Our target was an ImmA/IrrE family metallo-endopeptidase from Burkholderiaceae, or possibly one domain of it. Its sequence was: MSSSGFIVSPRSKQTIRTIAHSILDSLQLNGREVPILKVLEFAIRDDDYSFEVLDKADMIARFGEDAEGITSHKDNMIGLRTDVYMGAFNGNGRDRFTAAHELGHYIMHANEGLALPRRCETSTQTFCDSEWQANQFAREFLVDIRQLHHFRSAAEIAQHFGVSQQVASIQLDEAKKMAPTGTISK

The site in question was made mostly of helices, rich in hydrophobic side chains, and loops carrying many charged and polar ones. The binder was a nanobody of 124 residues, which began as: QVQLVESGGGLVQAGGSLRLSCAASERDLSIGEMGWFRQAPGKEREFVAAIKLITGKTDYADSVKGRFTISRDNNKNTISLQMNSLKPEDTAVYYCAAQVNFFARIRGMRNVHWGQGTQVTVSS

Predicted structure:
Amino acid sequence: MSSSGFIVSPRSKQTIRTIAHSILDSLQLNGREVPILKVLEFAIRDDDYSFEVLDKADMIARFGEDAEGITSHKDNMIGLRTDVYMGAFNGNGRDRFTAAHELGHYIMHANEGLALPRRCETSTQTFCDSEWQANQFAREFLVDIRQLHHFRSAAEIAQHFGVSQQVASIQLDEAKKMAPTGTISK
Amino acid sequence: QVQLVESGGGLVQAGGSLRLSCAASERDLSIGEMGWFRQAPGKEREFVAAIKLITGKTDYADSVKGRFTISRDNNKNTISLQMNSLKPEDTAVYYCAAQVNFFARIRGMRNVHWGQGTQVTVSS
């Protein structure tokens, strides 16, 4: 859970997984690694949408902070700081995760950036945390739990999907929760 | 195969309102965008309105902006079109449309699933 998140409409893990899988299935990757930068740059075909690479000075001047990534629904854009873009381009799992995290904001958090402080209306306050939601989306989108029966370890999953071992381990554990005993490793 | 069922068409006087509804029959399909086209006699089918089901983002033809409102229900894969301030030129068969690819739009009409249509007639 991010300490810098804001309150959004509640979404459970399962809701976010369903959203991520719907989008992932549209890409027809057949279990391959998500080409996240190509998704951000070319797959969104919305009027006035832009994907931008911004240096630190541009981030501060336009958004008031030096952020690794930014999603602006007002500007209809996703931006990555230059070093994050280059890291993701070169296959760095952390930077690829940052890119997917911003996609999560773009997909799920329209109009949430205009909201005044509001109350979380569910007993599970994590479900209203914008940063938790975006992280949950990024994990589910980059590492499709439906594919994990093909792999033997978190390390193998991390290499195949281009994510950190920590992200791979989280998704492997989630896959074990979804499968009947004895079927996850196939 | 997604099947689309429209309802709510009919006859209405100019200045009046109608609400169309469309439900998709396939619960297992990921529908990215749904919306409405219309076709008047002797004319080509034209775009009216669209909504992205996951994000809620909307798109409208210029001829209906400010008069028509597309929305999604609490139920997934169901949309409505509130048509206000209707004019005789709005008379047409209205077709529900769905695009199962999240990244594709219905407005381009490629690989779009269509309903059978519902008649809207606006009398002067």

Residues are numbered sequentially along each chain, rather than by an antibody scheme. Every structure and outcome here was computed, and none was measured at the bench. Each step made one change to the best design so far, which I'll call the reference.

We began in the binder's CDR3, with phenylalanine 102 to valine. The starting design had no reliable placement on the target, so the old residue's contacts were unknown. With this change, predicted association seemed to deteriorate. The variant could not be placed either, leaving no contacts to explain why, and phenylalanine stayed.

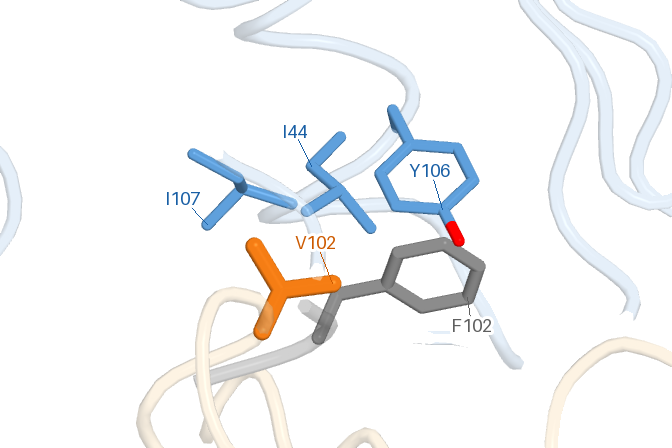
Phenylalanine 102 (gray) to valine (orange), with target Ile44, Tyr106 and Ile107 (blue) and the old binder laid onto the new pose. Dashes in these pictures mark polar contacts in a single prediction; the text goes by what most predictions agree on, which may be fewer bonds.

Next door came phenylalanine 103 to aspartate, again with no known contacts to start from. The variant was predicted to bind less strongly than the reference and was dropped. Its pose remained uncertain, so I can only guess that trading a hydrophobic ring for a charge removed useful surface.

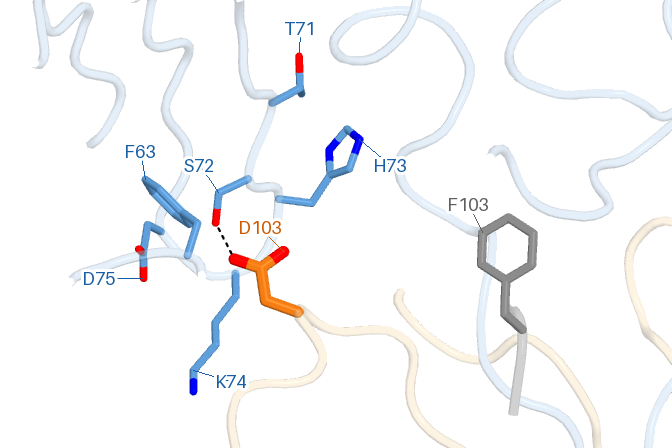
Phenylalanine 103 to aspartate, with target Phe63 and Thr71 through Asp75, the old binder laid onto the new pose.

The third step moved to CDR1 with leucine 29 to phenylalanine, the leucine's partners being likewise unknown. This change improved predicted binding, and the variant became the reference. The binder now had a credible pose, with Phe29 lying against the target's Thr18 and Ile19. The broader ring probably supplied an anchor that leucine could not.

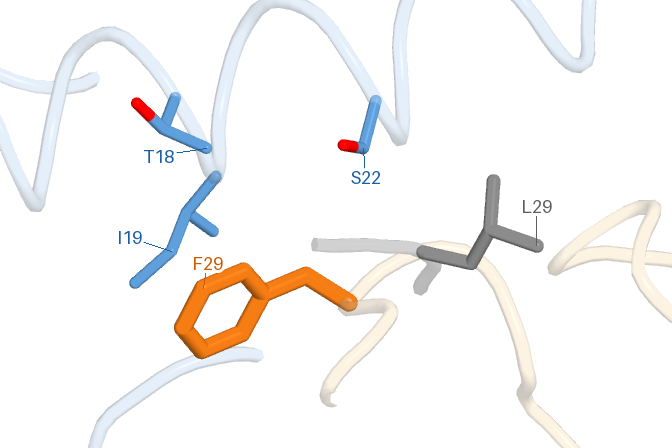
Leucine 29 to phenylalanine, with target Thr18, Ile19 and Ser22, the old binder laid onto the new pose.

Then came phenylalanine 102 to tyrosine. The phenylalanine rested on target Ile23 and made a backbone hydrogen bond to target Ser26. The change was computed to be roughly affinity-preserving, and the reference stood. Tyrosine kept both contacts and also reached target Ile107. As the pose shifted, binder Ile54 met target Ile19 and Ile23, but binder Lys57 lost its salt bridge to target Asp48. Gains and losses may have cancelled.

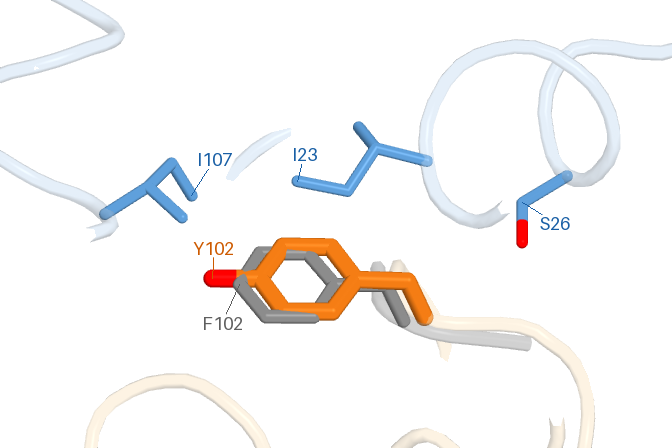
Phenylalanine 102 to tyrosine, with target Ile23, Ser26 and Ile107.

In CDR2, the next change was isoleucine 54 to glycine. The isoleucine leaned on target Ile107 and formed a backbone hydrogen bond to target Asn111. By prediction, this was likely a poorer binder than the reference, and it was set aside. No dependable pose remained. Glycine has no side chain to pack, and it may also have loosened the loop.

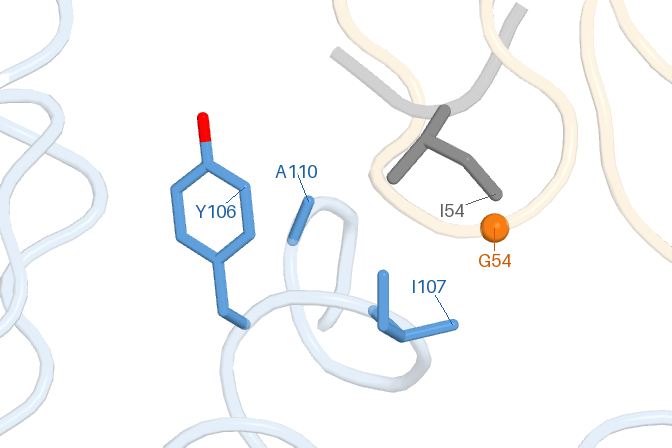
Isoleucine 54 to glycine, with target Tyr106, Ile107 and Ala110.

Back in CDR3, we had phenylalanine 102 to tryptophan, replacing the residue that met target Ile23 and Ser26. Binding was expected to fall sharply relative to the reference, so phenylalanine remained. The binder no longer docked convincingly, perhaps because the double ring was too bulky for that spot on the helices.

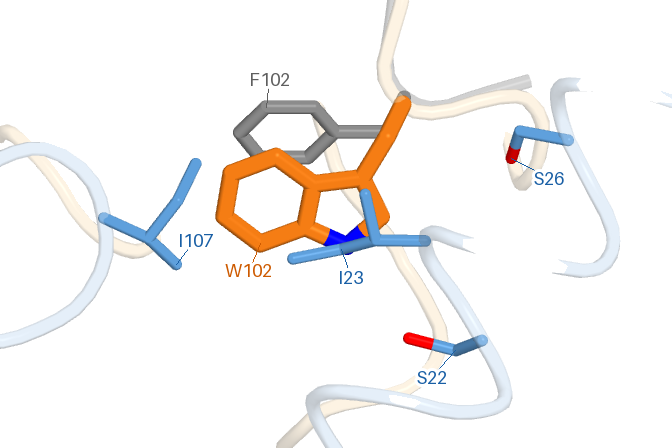
Phenylalanine 102 to tryptophan, with target Ser22, Ile23, Ser26 and Ile107.

The seventh step was lysine 52 to histidine, in CDR2, where the lysine just brushed the target loop at Arg45 and Asp46. Modelled association seemed to deteriorate, and lysine was kept. The variant had no trustworthy pose. Histidine is shorter and mostly uncharged, so it may have lacked the reach and the positive charge to engage that largely acidic loop.

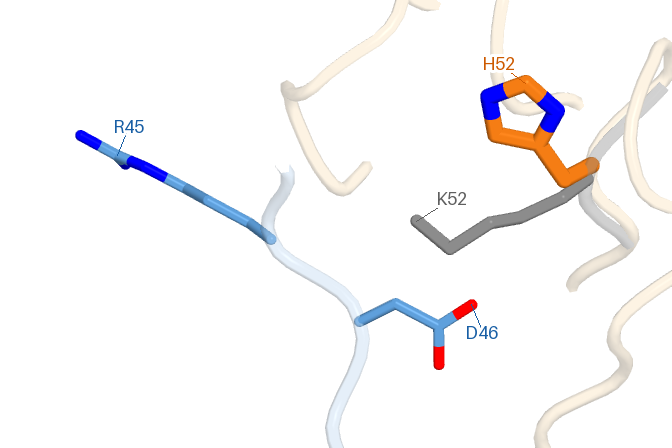
Lysine 52 to histidine, with target Arg45 and Asp46, the variant laid onto the earlier design's pose.

After that came asparagine 101 to tyrosine, at a CDR3 residue that only grazed target Ser26. The variant was predicted to bind far less strongly than the reference and was discarded. The pose became uncertain too. Such a light contact hardly explained the loss, though a large ring may not have fitted where a small amide had.

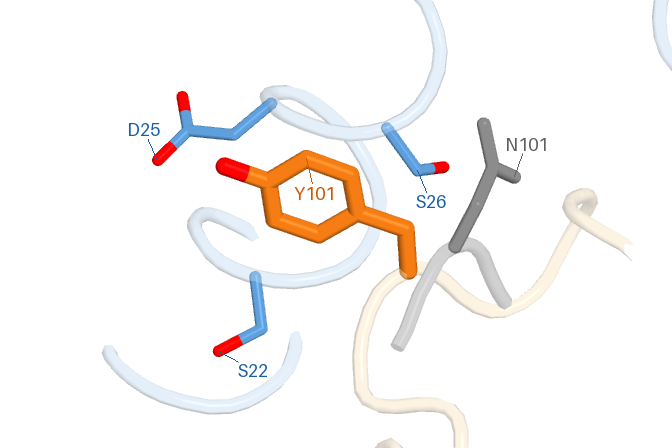
Asparagine 101 to tyrosine, with target Ser22, Asp25 and Ser26.

We returned to CDR2 for threonine 55 to serine. The threonine made only glancing contact with target Tyr106 and Ala110. This change greatly improved predicted binding, and the new reference carried both Phe29 and Ser55. The serine formed a hydrogen bond to target Asp46. Nearby packing rearranged as well: binder Phe29 left target Thr18 and gained Ile107, while binder Ile54 moved from target Ile107 to Tyr106. Losing a methyl group may have let the hydroxyl reach the aspartate and the loop settle, apparently outweighing a new approach of like charges, binder Arg27 and target Arg11.

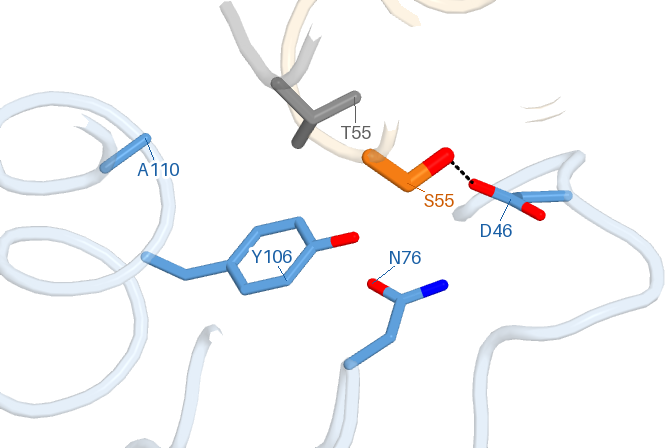
Threonine 55 to serine, with target Asp46, Asn76, Tyr106 and Ala110.

On this background, phenylalanine 102 to tyrosine came up again. The phenylalanine now touched both target Ile23 and Ile107, and still had its backbone hydrogen bond to Ser26. This time the change was computed to be affinity-lowering, and it was not kept. Tyrosine made the same contacts, but the pose moved. Binder Phe29 came off target Ile107, and binder Lys52 lost a hydrogen bond to the backbone of target Arg45, with binder Ile54 and Arg105 taking up those respective partners. My reading is that the hydroxyl added nothing locally and disturbed a better arrangement elsewhere.

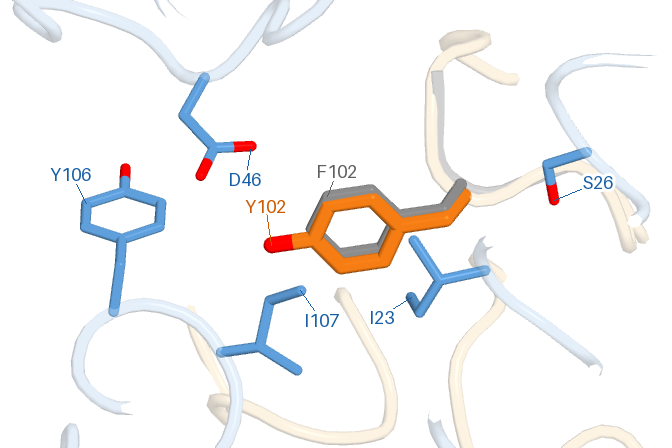
Phenylalanine 102 to tyrosine, with target Ile23, Ser26, Asp46, Tyr106 and Ile107.

Next was serine 55 to proline, at the residue hydrogen-bonded to target Asp46. By prediction, this was likely a much poorer binder than the reference, so serine stayed. Proline rested against target Asn76, but the bond to Asp46 was gone, as was the one from binder Lys52 to the target backbone. Proline has no hydrogen bond donor and constrains the chain, and either property could have hurt here.

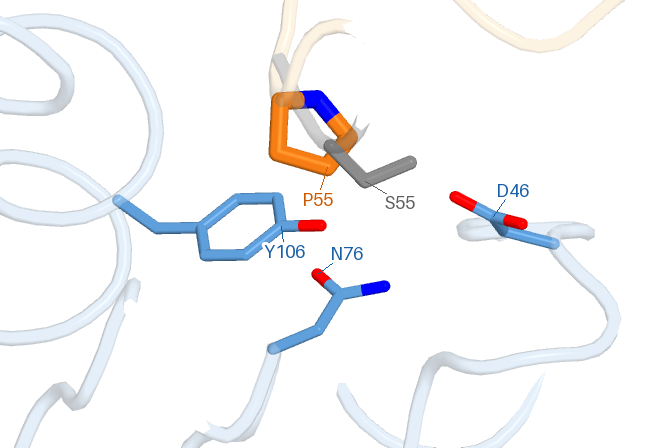
Serine 55 to proline, with target Asp46, Asn76 and Tyr106.

The twelfth step was lysine 52 to arginine. In this reference, the lysine bonded to the backbone of target Arg45 and lay against Asp46. Binding was expected to decrease steeply, and the change was dropped. Arginine did form a salt bridge with target Asp46, but the binder shifted. Its Phe29 slid from target Ile107 toward Thr15 and Thr18, and its Ile54 lost target Tyr106. The larger charged group seems to have gained its salt bridge at the cost of the overall fit.

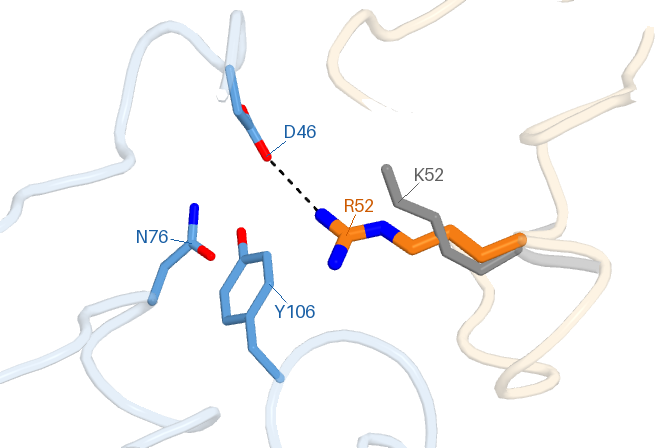
Lysine 52 to arginine, with target Asp46, Asn76 and Tyr106, the old binder laid onto the new pose.

Then we had phenylalanine 29 to leucine, restoring the original CDR1 residue. The ring by now sat among target Ile19, Ile107 and Met108. With leucine, predicted association seemed to deteriorate severely, and phenylalanine was retained. The binder could no longer be placed reliably, even with Ser55 present, which supported the idea of the ring as an anchor.

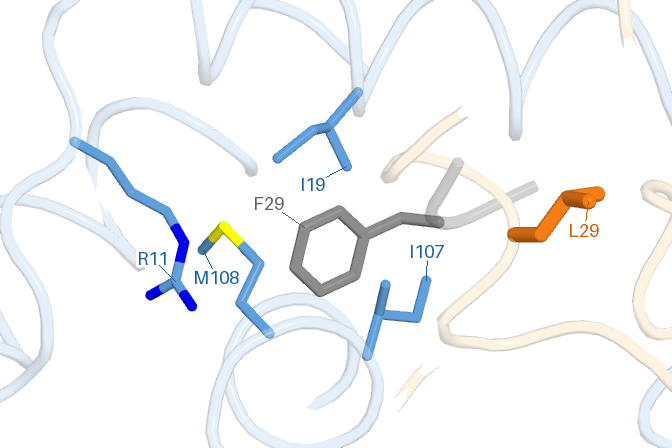
Phenylalanine 29 to leucine, with target Arg11, Ile19, Ile107 and Met108, the variant laid onto the earlier design's pose.

In CDR3 came valine 100 to leucine, where the valine only skimmed target Ser26. The variant was modelled as binding much less strongly than the reference, and valine stayed. Leucine's contact with Ser26 was just as faint, yet the pose changed and binder Phe29 lost target Ile19 and Ile107. The local contacts did not account for this; perhaps valine helped hold the loop in shape.

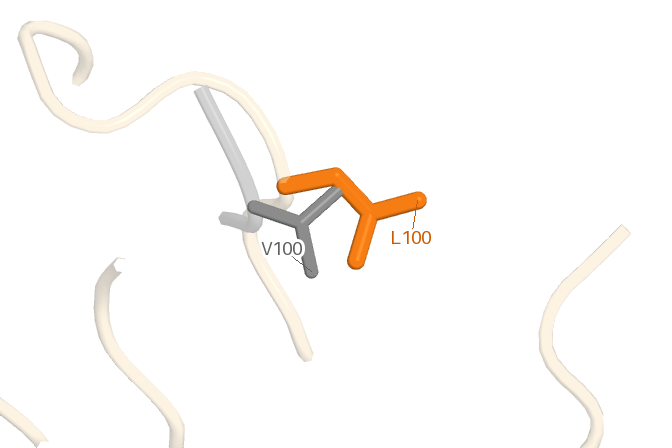
Valine 100 to leucine, with no target residue near enough to be drawn.

The next change was phenylalanine 29 to tryptophan, again at the ring meeting target Ile19, Ile107 and Met108. It badly impaired predicted binding and was set aside. In a shifted pose, tryptophan lay on target Thr15, Thr18 and Ile19, while binder Ile54 took over the patch that phenylalanine had occupied. Binder Lys52 lost its hold on target Arg45 and Asp46. The double ring was probably too large to sit where the single one had.

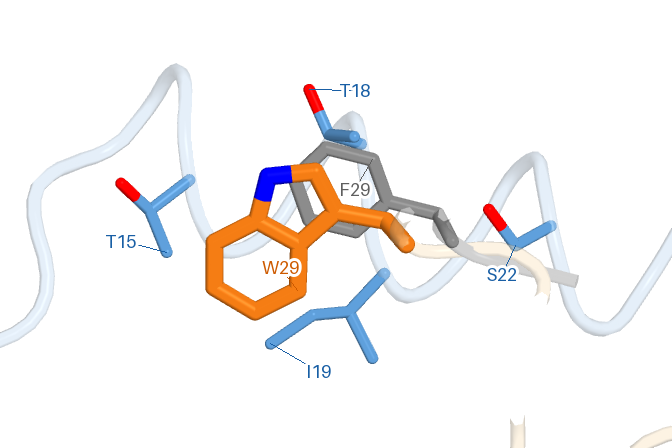
Phenylalanine 29 to tryptophan, with target Thr15, Thr18, Ile19 and Ser22, the old binder laid onto the new pose.

Phenylalanine 102 to tryptophan then returned, now alongside Ser55, replacing the residue that met target Ile23, Ile107 and Ser26. The change was computed to be strongly affinity-lowering, and the reference stood. Tryptophan kept those contacts and added packing against target Ser22 and Ser26. But the binder moved, parting its Phe29 from target Ile107 and breaking the bond from its Lys52 to the backbone of target Arg45. Extra bulk at one position apparently unseated the others.

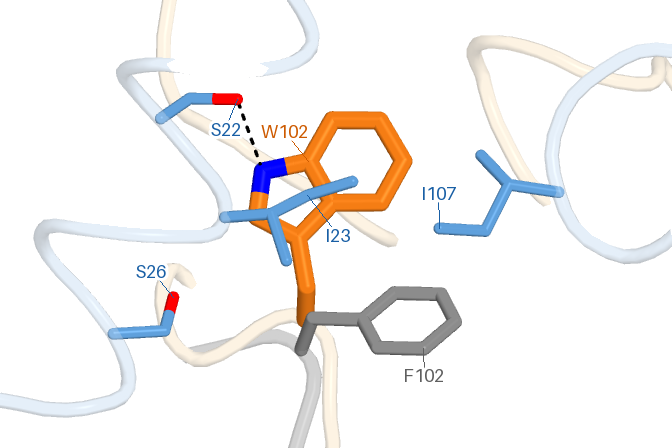
Phenylalanine 102 to tryptophan, with target Ser22, Ile23, Ser26 and Ile107.

The best design therefore carried two changes, leucine 29 to phenylalanine and threonine 55 to serine. It was predicted to bind far better than the starting nanobody, although its interface was modelled with only moderate confidence. Its sequence was: QVQLVESGGGLVQAGGSLRLSCAASERDFSIGEMGWFRQAPGKEREFVAAIKLISGKTDYADSVKGRFTISRDNNKNTISLQMNSLKPEDTAVYYCAAQVNFFARIRGMRNVHWGQGTQVTVSS

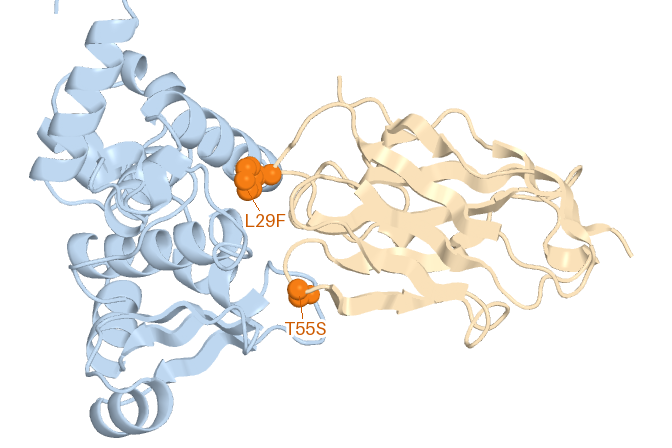
The whole final complex, with the target pale blue, the binder pale orange, and the changed side chains, Phe29 and Ser55, as orange spheres.

So what did this target want from a binder? On the helices, the predictions favored phenylalanine rings: binder Phe29 against target Ile19, Ile107 and Met108, and binder Phe102 against target Ile23 and Ile107. Smaller aliphatic residues and tryptophan fared worse at both, and tyrosine at 102 was at best neutral. Binder Phe103 covered target Ile23, Ser26, Leu27, Val39, Ala43 and Ile44, a mostly hydrophobic patch that seemed a poor home for aspartate. Binder Ile54, against target Tyr106, was preferred to glycine.

Along the charged target loop, the predictions favored a small hydrogen bond donor, binder Ser55, for target Asp46, and lysine over histidine or arginine at binder position 52, bonding to the backbone of target Arg45. Binder Lys57 added a salt bridge to target Asp48, though that position was never varied. The things to avoid were proline at 55, larger residues at 100 and 101, and changes that gained a local contact while pulling the binder's Phe29 off its hydrophobic patch or its CDR2 off the acidic loop.